# Mutating a nanobody against an Amycolatopsis flavoprotein

The target was a flavoprotein from Amycolatopsis, possibly a single domain of it.

Target sequence: MSSERRGGLLISASCDHHDPEQLAVDALGWSGALVKDITLFCSRVSVLAHVDHEAHELRQQTNTPPVVDRPAVAMWEWPEFTAPPSAVKLVAVMAIGSRWQSAMKAVSGFAGFSSTVLILPQDAPAPSSCVAMAERYGVWVVRSGRAGAVIDHQGRVGPVATSRPTTVTRWTEELVYARLVQDGLIEASPAR

Starting nanobody, numbered sequentially like the target: QVQLQESGGGLVQPGGSLRLSCAASGSISSFNSMGWYRQPPGKQREWVATIYRGGNTEYADSVKGRFAISRDNAKNTVYLQMNDLKPEDTAVYYCNAASRSGRSWGQGTQVTVSS

Structure prediction before any mutation:
Amino acid sequence: MSSERRGGLLISASCDHHDPEQLAVDALGWSGALVKDITLFCSRVSVLAHVDHEAHELRQQTNTPPVVDRPAVAMWEWPEFTAPPSAVKLVAVMAIGSRWQSAMKAVSGFAGFSSTVLILPQDAPAPSSCVAMAERYGVWVVRSGRAGAVIDHQGRVGPVATSRPTTVTRWTEELVYARLVQDGLIEASPAR
Amino acid sequence: QVQLQESGGGLVQPGGSLRLSCAASGSISSFNSMGWYRQPPGKQREWVATIYRGGNTEYADSVKGRFAISRDNAKNTVYLQMNDLKPEDTAVYYCNAASRSGRSWGQGTQVTVSS
Repeated sequence: MSSERRGGLLISASCDHHDPEQLAVDALGWSGALVKDITLFCSRVSVLAHVDHEAHELRQQTNTPPVVDRPAVAMWEWPEFTAPPSAVKLVAVMAIGSRWQSAMKAVSGFAGFSSTVLILPQDAPAPSSCVAMAERYGVWVVRSGRAGAVIDHQGRVGPVATSRPTTVTRWTEELVYARLVQDGLIEASPAR
Repeated sequence: QVQLQESGGGLVQPGGSLRLSCAASGSISSFNSMGWYRQPPGKQREWVATIYRGGNTEYADSVKGRFAISRDNAKNTVYLQMNDLKPEDTAVYYCNAASRSGRSWGQGTQVTVSS
């Protein structure tokens, strides 16, 4: 076991784990299940979701697992079909990247789904051009460096006010639900 | 298989506090989530709170702001701090842990909130 002194403080080098998404969520004061590194619409993002445990239990009891096939989800729009209850509510879609322009592009398309967060894995403040673009798109900017997380810009809470749920919204919830089950973040018990 | 043991239940007056503990027979850092459920008299079991591996938490609306879930990986223990208790909180409280291989449950501890 080794220890490293930093500015007169003793710091254990063997436990240096940096988790930019978790730091950002902590700084924002938001809660939920954190799904990291999920591909949505060809963008690699992280998602913070509230789990509707009552809906999840019903789906377990009725053997209605997550539906990741988009055409199958689209059939639920028809009046002849009864959609199962959604087991998740999207709180935030987040993108991490040292190149803020790429991360901004990755997350800005999710304004209709939830809050959107750009995470910069750095201690330095976000560039003024990044903040200006974030203001335009309603994107939160959080720098999550080794010194901790700081909110450099406050964005919009929730989806844009005029948005309406669509098949794509519901499909995204199912994709996140599938990852929550796959990752063991919620129970995956067999049918009873 | 990891076994879970609840403790800390009891009789308390409305407005009082209790802290429930859930000790695991093995490392709790390997579970993806741990949580608390409760079964009120004559009702179905309902979810109370969850803590995820990363430290994120979630709470049922009925307990939000009054209950706090936490864990101590060194002691392999999960806690539920229950404040401002109400008669509606009377139930058997069960600890739960989840992983890809399934879910483990404790035996439950009784909480009674009564004048």

All structures and binding outcomes described here were computed, not measured.

## G54D

When G54D was made in the starting binder, predicted binding went down. Gly54, in CDR2, had only grazed the target's Gln22, and with aspartate there the model found no reliable pose. So faint a contact did not explain the loss. The starting sequence remained the working design.

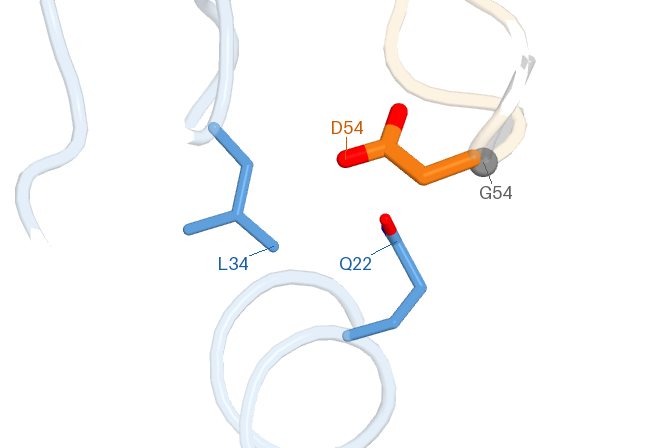
G54D near target Gln22 and Leu34, with the old side chain in gray, the new one in orange and target residues in blue. Only one of the repeated predictions is pictured each time, with dashes for its possible hydrogen bonds; the discussion ignores those that don't recur across predictions.

## N56P

Per the model, N56P probably lowered affinity for the target. Asn56 in CDR2 had hydrogen-bonded to the backbone of target Gly32, whereas the proline candidate could not be placed with confidence. Proline cannot donate a hydrogen bond and restricts the backbone, and either property may have mattered. The mutation was dropped.

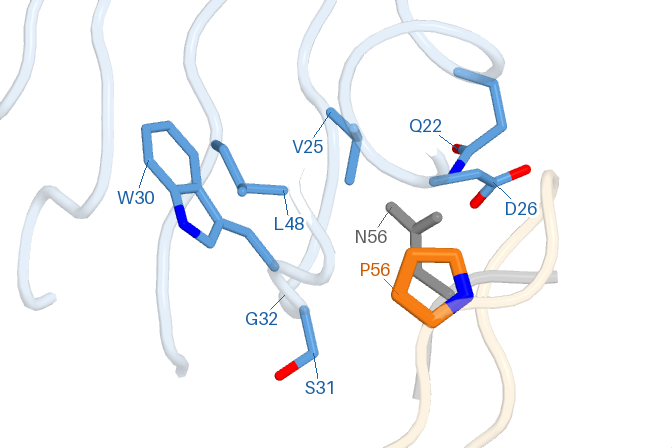
N56P with target Gln22, Asp26, Ser31 and Gly32.

## R103K

Carrying R103K, the modelled complex appeared more stable than that of the working design. Arg103 in CDR3 had lain against target Glu187 and formed a salt bridge with it, while lysine only brushed Ala188 and Ser189. Elsewhere, the binder's Ser33 gained a hydrogen bond to the backbone of target Gly184 and its Gln44 gained one to target Gln61, although its Asn32 stopped packing against Gly184.

Lysine kept the positive charge, but its own contacts did not account for the improvement, which may have come from these adjustments. This candidate became the working design.

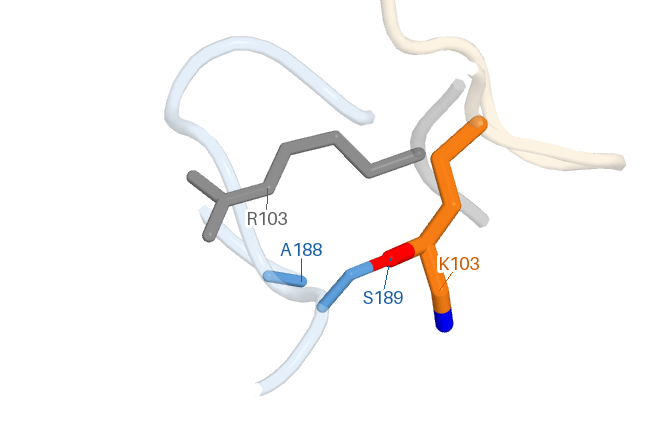
R103K beside target Ala188 and Ser189, with the old binder laid onto the new pose.

## E58Q

The E58Q variant showed much better predicted binding. Glu58 in CDR2 had rested on target Gly32 and hydrogen-bonded to His50. Glutamine instead packed against His50 and bonded to the backbone of Val51, in a target strand. The binder's Thr57 gained a backbone-to-backbone hydrogen bond with target Gly32, and its Ser33 bonded to the backbone of Leu185, while the Gln44 bond disappeared.

Glutamine has the reach of glutamate but is neutral and can donate hydrogen bonds as well as accept them, which plausibly suited an exposed stretch of backbone. E58Q joined R103K in the working design.

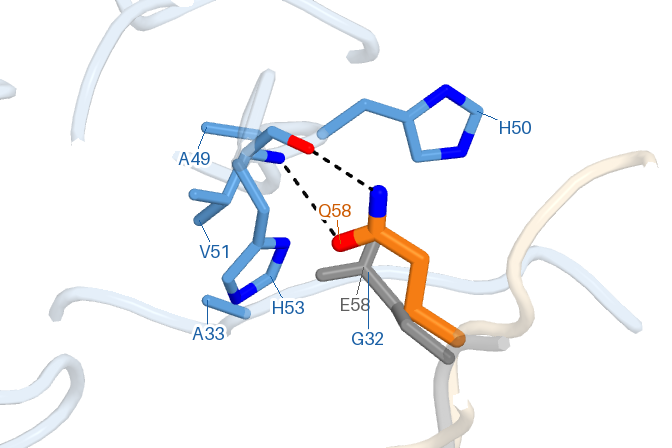
E58Q with target Gly32, His50 and Val51.

## S33D

Introduced into the working design, S33D produced a large loss in predicted binding. Ser33 in CDR1 had packed against target Leu185 and bonded to its backbone. Aspartate made only glancing contact with target residues 185 to 187, and the pose shifted. The binder gained links to target Glu57 and His53 but lost those from its Asn32 and Arg100 to Asp183, and from its Asn56 to Gly32.

A negative charge was probably unwelcome beside a loop that already held Asp183 and Glu187. Serine was retained.

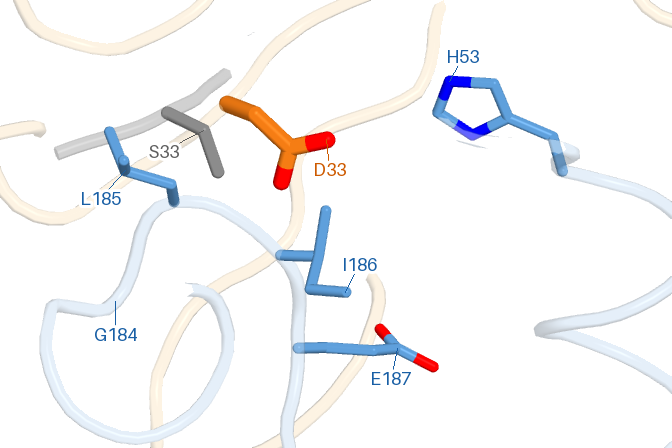
S33D with target Leu185, Ile186 and Glu187.

## Q58W

For predicted binding, Q58W was very harmful. Glutamine's contacts with target His50 and Val51 gave way to a complex with no dependable pose. The bulky, rigid indole probably could not fit where the slender amide had, so the mutation was discarded.

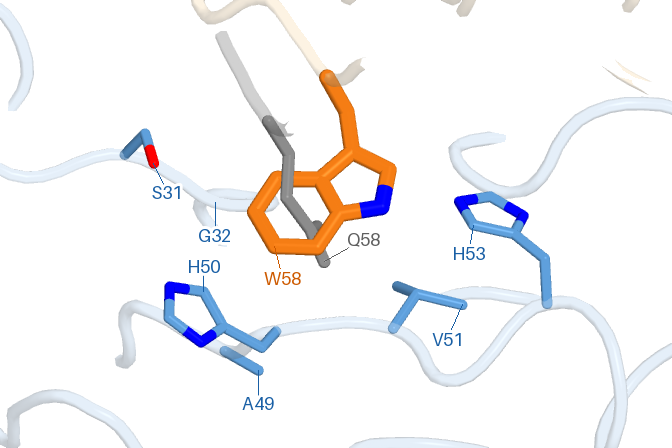
Q58W with target Gly32, Ala49, His50 and Val51.

## S99A

With S99A, predicted binding stayed about where it was. Ser99 in CDR3 had skimmed target Asp183 and Gly184, and alanine still skimmed Gly184. The binder's Arg100 lost a salt bridge to Asp183, suggesting that neither this bridge nor the serine hydroxyl contributed much. The working design kept serine.

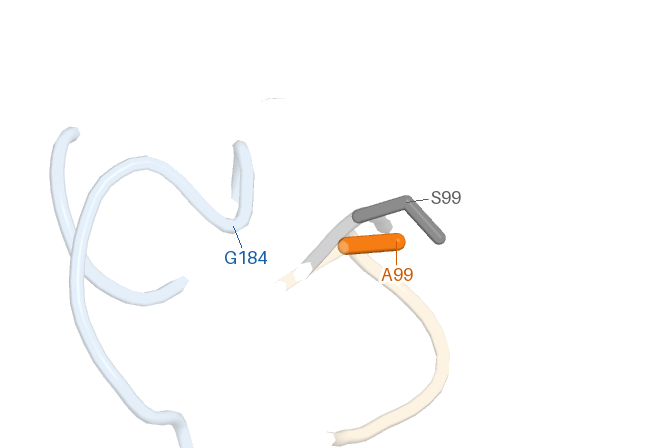
S99A next to target Gly184.

## Y52S

According to the model, Y52S probably weakened affinity severely. Tyr52 in CDR2 had packed against target Gly32, Ala33 and Leu185, bridging two segments far apart in sequence. With serine, no trustworthy pose emerged, presumably because so small a side chain could not span them. Tyrosine stayed.

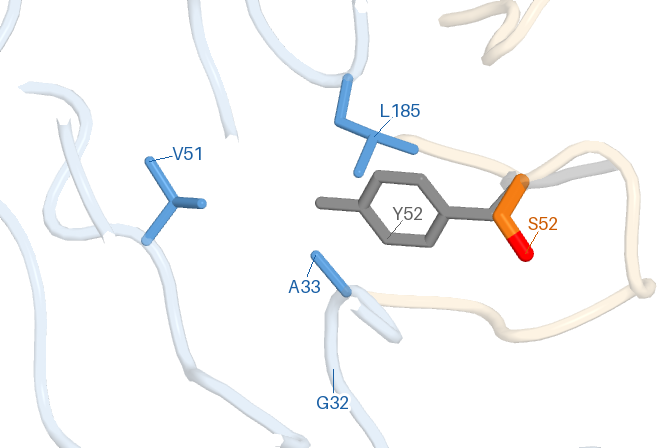
Y52S with target Gly32, Ala33 and Leu185, shown on the earlier design's pose.

## G54D+A98L+R100Q

Carrying G54D+A98L+R100Q, the complex was predicted to be more stable than that of the working design. In CDR3, Ala98 had scarcely reached target Gly184, whereas leucine packed along Leu185, Ile186 and Glu187. Arg100 had packed and formed a salt bridge with target Asp183, but glutamine made no lasting contact. Asp54 lightly touched target Gln22 and Leu34.

The pose shifted, and the binder's Asn32 traded its bond to the Asp183 backbone for packing and a backbone bond at Gly184. Its Ser33 and Asn56 lost their bonds to target Leu185 and Gly32, respectively.

Leucine's added nonpolar contact was a plausible source of the gain, but no candidate isolated it. G54D had been unfavorable alone in the starting binder, so its effect was either outweighed or dependent on context. All three mutations entered the working design.

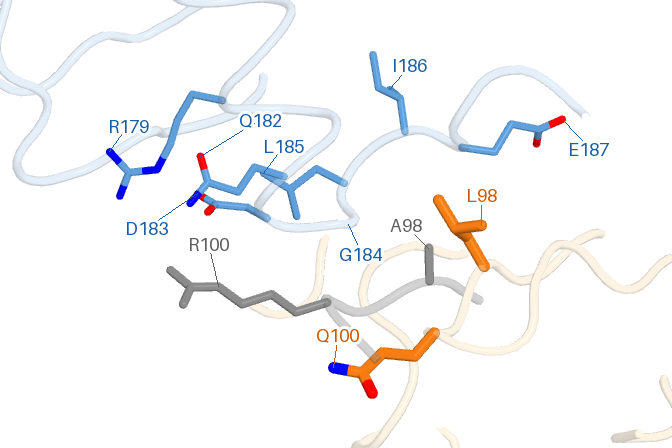
A98L and R100Q with target Asp183, Gly184, Leu185, Ile186 and Glu187.

## S33T+T50K+D54M

The S33T+T50K+D54M variant showed far poorer computed binding. All three original residues had been marginal contacts: Ser33 with target Leu185, Thr50 in CDR2 with His53, and Asp54 with Gln22 and Leu34. The candidate had no credible pose. Each replacement was larger, so crowding was possible, but no single mutation could be blamed. None was kept.

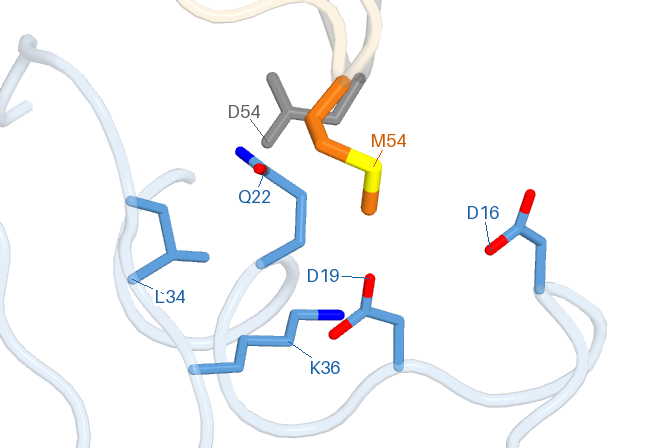
D54M with target Asp19, Gln22, Leu34 and Lys36.

## Q58R

Placed in the working design, Q58R caused a steep drop in predicted binding. The model could no longer settle on a pose once the glutamine that met target His50 and Val51 was gone. Arginine can also donate hydrogen bonds, but its extra length and charge probably fitted this site badly. Gln58 remained.

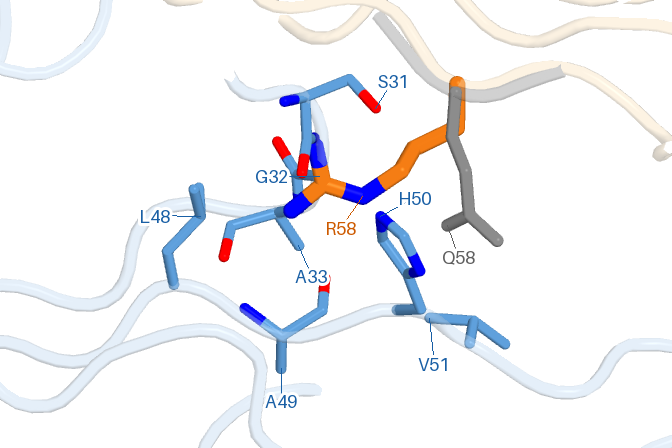
Q58R with target Gly32, His50 and Val51, shown on the earlier design's pose.

## Y52F

For modelled binding, Y52F was strongly detrimental. Tyrosine had covered target Gly32, Ala33 and Leu185, but the binder now took a different pose, with phenylalanine against Pro125, Val150 and Asp152. An aromatic ring alone was evidently insufficient. The hydroxyl seemed to matter, although Tyr52 had shown no hydrogen bond to the target that would explain why. The mutation was rejected.

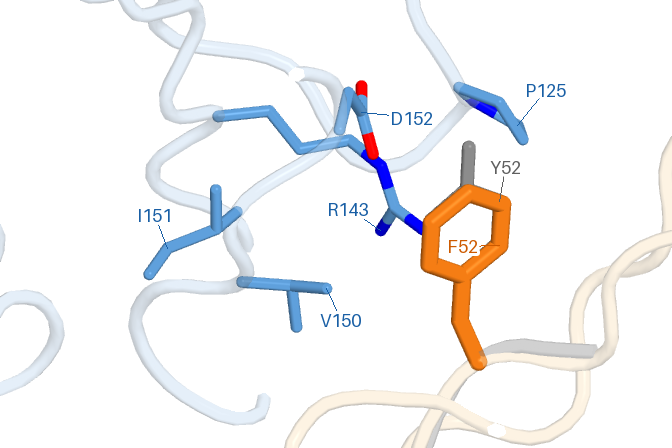
Y52F with target Pro125, Val150 and Asp152, the old binder laid onto the new pose.

## N56Q+T57V+L98F

When N56Q+T57V+L98F was made, predicted binding fell sharply. Asn56 had been hydrogen-bonded to target Gln22, and the longer glutamine bonded to Asp26 instead. Val57 lacked the backbone bond that Thr57 had made with target Gly32. Phe98 packed only against Glu187, where leucine had also covered Leu185 and Ile186. The pose shifted, and the binder's Asn32 lost its bond to Gly184.

Both CDR2 and CDR3 seemed to have loosened their hold, though the mutations could not be judged separately. The working design was unchanged.

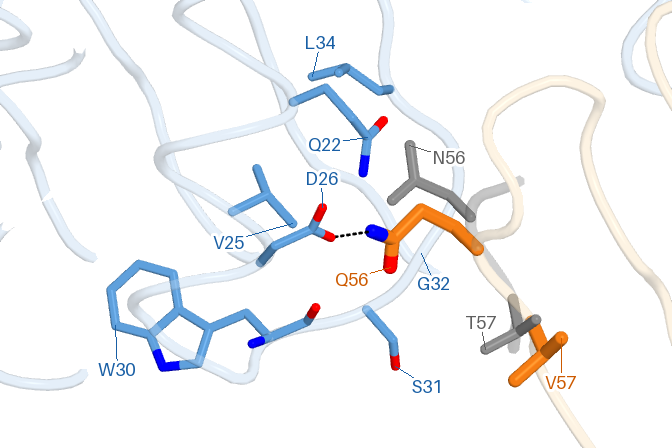
N56Q and T57V with target Gln22, Asp26, Ser31 and Gly32.

## Q58N

Per the model, Q58N probably reduced affinity greatly. Asparagine still bonded to the backbone of target Val51, and it hydrogen-bonded to His50 where glutamine had packed. However, the pose shifted: Tyr52 came off target Gly32 and Leu98 came off Leu185. New links to target Glu57 and His53, like those seen with S33D, did not compensate.

Being one methylene shorter, asparagine may have kept its bond only by pulling the binder out of position. Glutamine was retained.

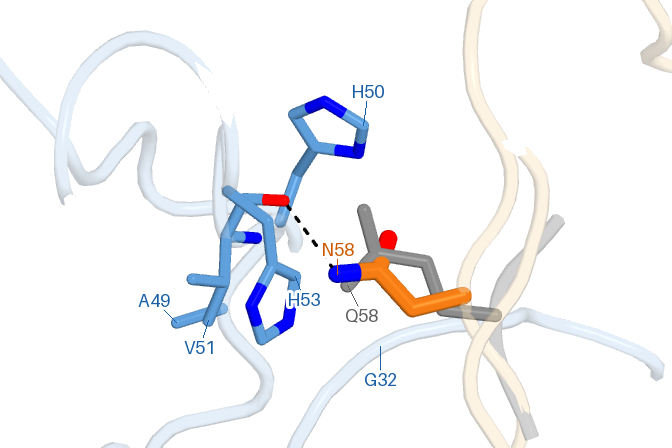
Q58N with target His50, Val51 and His53.

## Y52K+D54F+L98F

Carrying Y52K+D54F+L98F, the modelled complex appeared far less stable than that of the working design. The mutations replaced the tyrosine on target Gly32, Ala33 and Leu185, the aspartate near Gln22, and the leucine along residues 185 to 187. No convincing pose resulted. The earlier single mutations made the loss of Tyr52 a likely contributor, but the other two may have added to it. All were discarded.

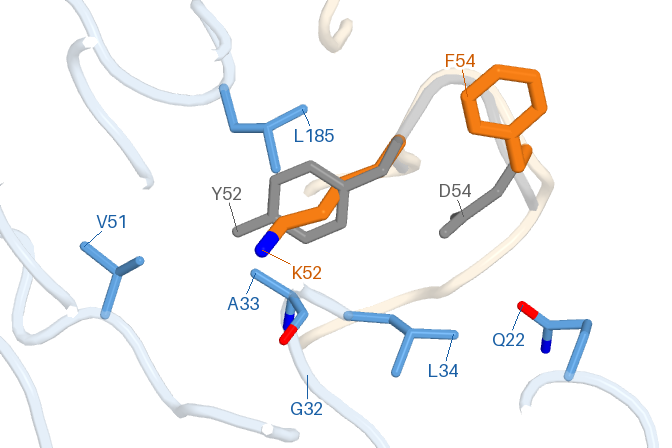
Y52K and D54F with target Gln22, Gly32, Ala33, Leu34 and Leu185, shown on the earlier design's pose.

## T57I

The T57I variant showed essentially unchanged predicted binding. Despite a shift in pose, isoleucine preserved threonine's backbone-to-backbone hydrogen bond with target Gly32. Such a bond needs no side-chain hydroxyl, which may explain the tolerance and suggests caution in blaming T57V for the earlier triple mutant's loss. The working design kept threonine.

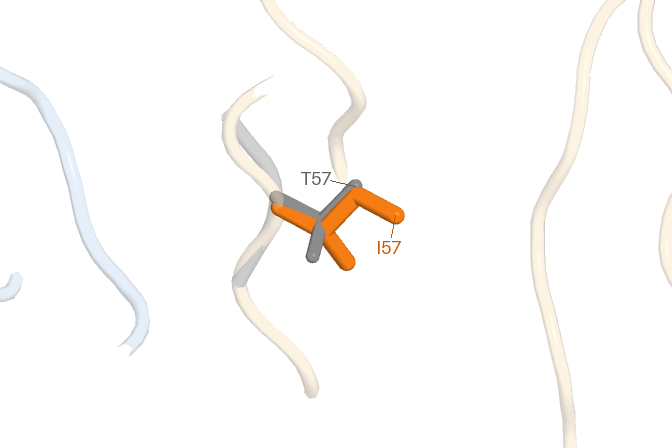
Close-up of T57I, with no target residue near enough to be drawn.

## What the target wants from a binder

The best design carried G54D+E58Q+A98L+R100Q+R103K. It had a confidently modelled interface and was predicted to bind far better than the starting nanobody.

Final sequence: QVQLQESGGGLVQPGGSLRLSCAASGSISSFNSMGWYRQPPGKQREWVATIYRDGNTQYADSVKGRFAISRDNAKNTVYLQMNDLKPEDTAVYYCNALSQSGKSWGQGTQVTVSS

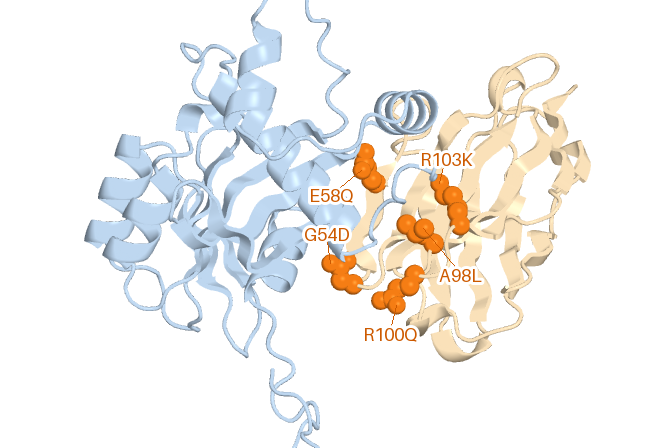
The whole final complex, with the target in pale blue, the binder in pale orange and side chains that differ from the start as orange spheres.

The predictions favored a binder that held two neighboring regions. At the first, around target Gly32 and the His50–Val51 strand, CDR2 needed a neutral amide of glutamine's length at position 58: glutamate, asparagine, arginine and tryptophan all fared much worse. Position 57 supplied a backbone bond and accepted threonine or isoleucine. Asn56 bonded to target Gln22, and framework Trp47, never varied, rested on target His53. Tyr52 linked this region to the second, and even phenylalanine could not replace it.

At the second region, the target loop from Gly184 to Glu187, the favored design offered Asn32 for packing and a backbone hydrogen bond, and aliphatic Leu98 for nonpolar contact. Lys103 supplied a positive charge, which in the final model formed a salt bridge with Glu187. A salt bridge to Asp183 appeared dispensable.

The predictions argued against aspartate at binder position 33, proline at 56 and the replacements tried for Tyr52 and Gln58. Larger residues at 33, 50 and 54 and phenylalanine at 98 were also suspect, although those were tried only in combinations. Above all, the model favored keeping both regions engaged, since new polar contacts elsewhere did not make up for slipping off them.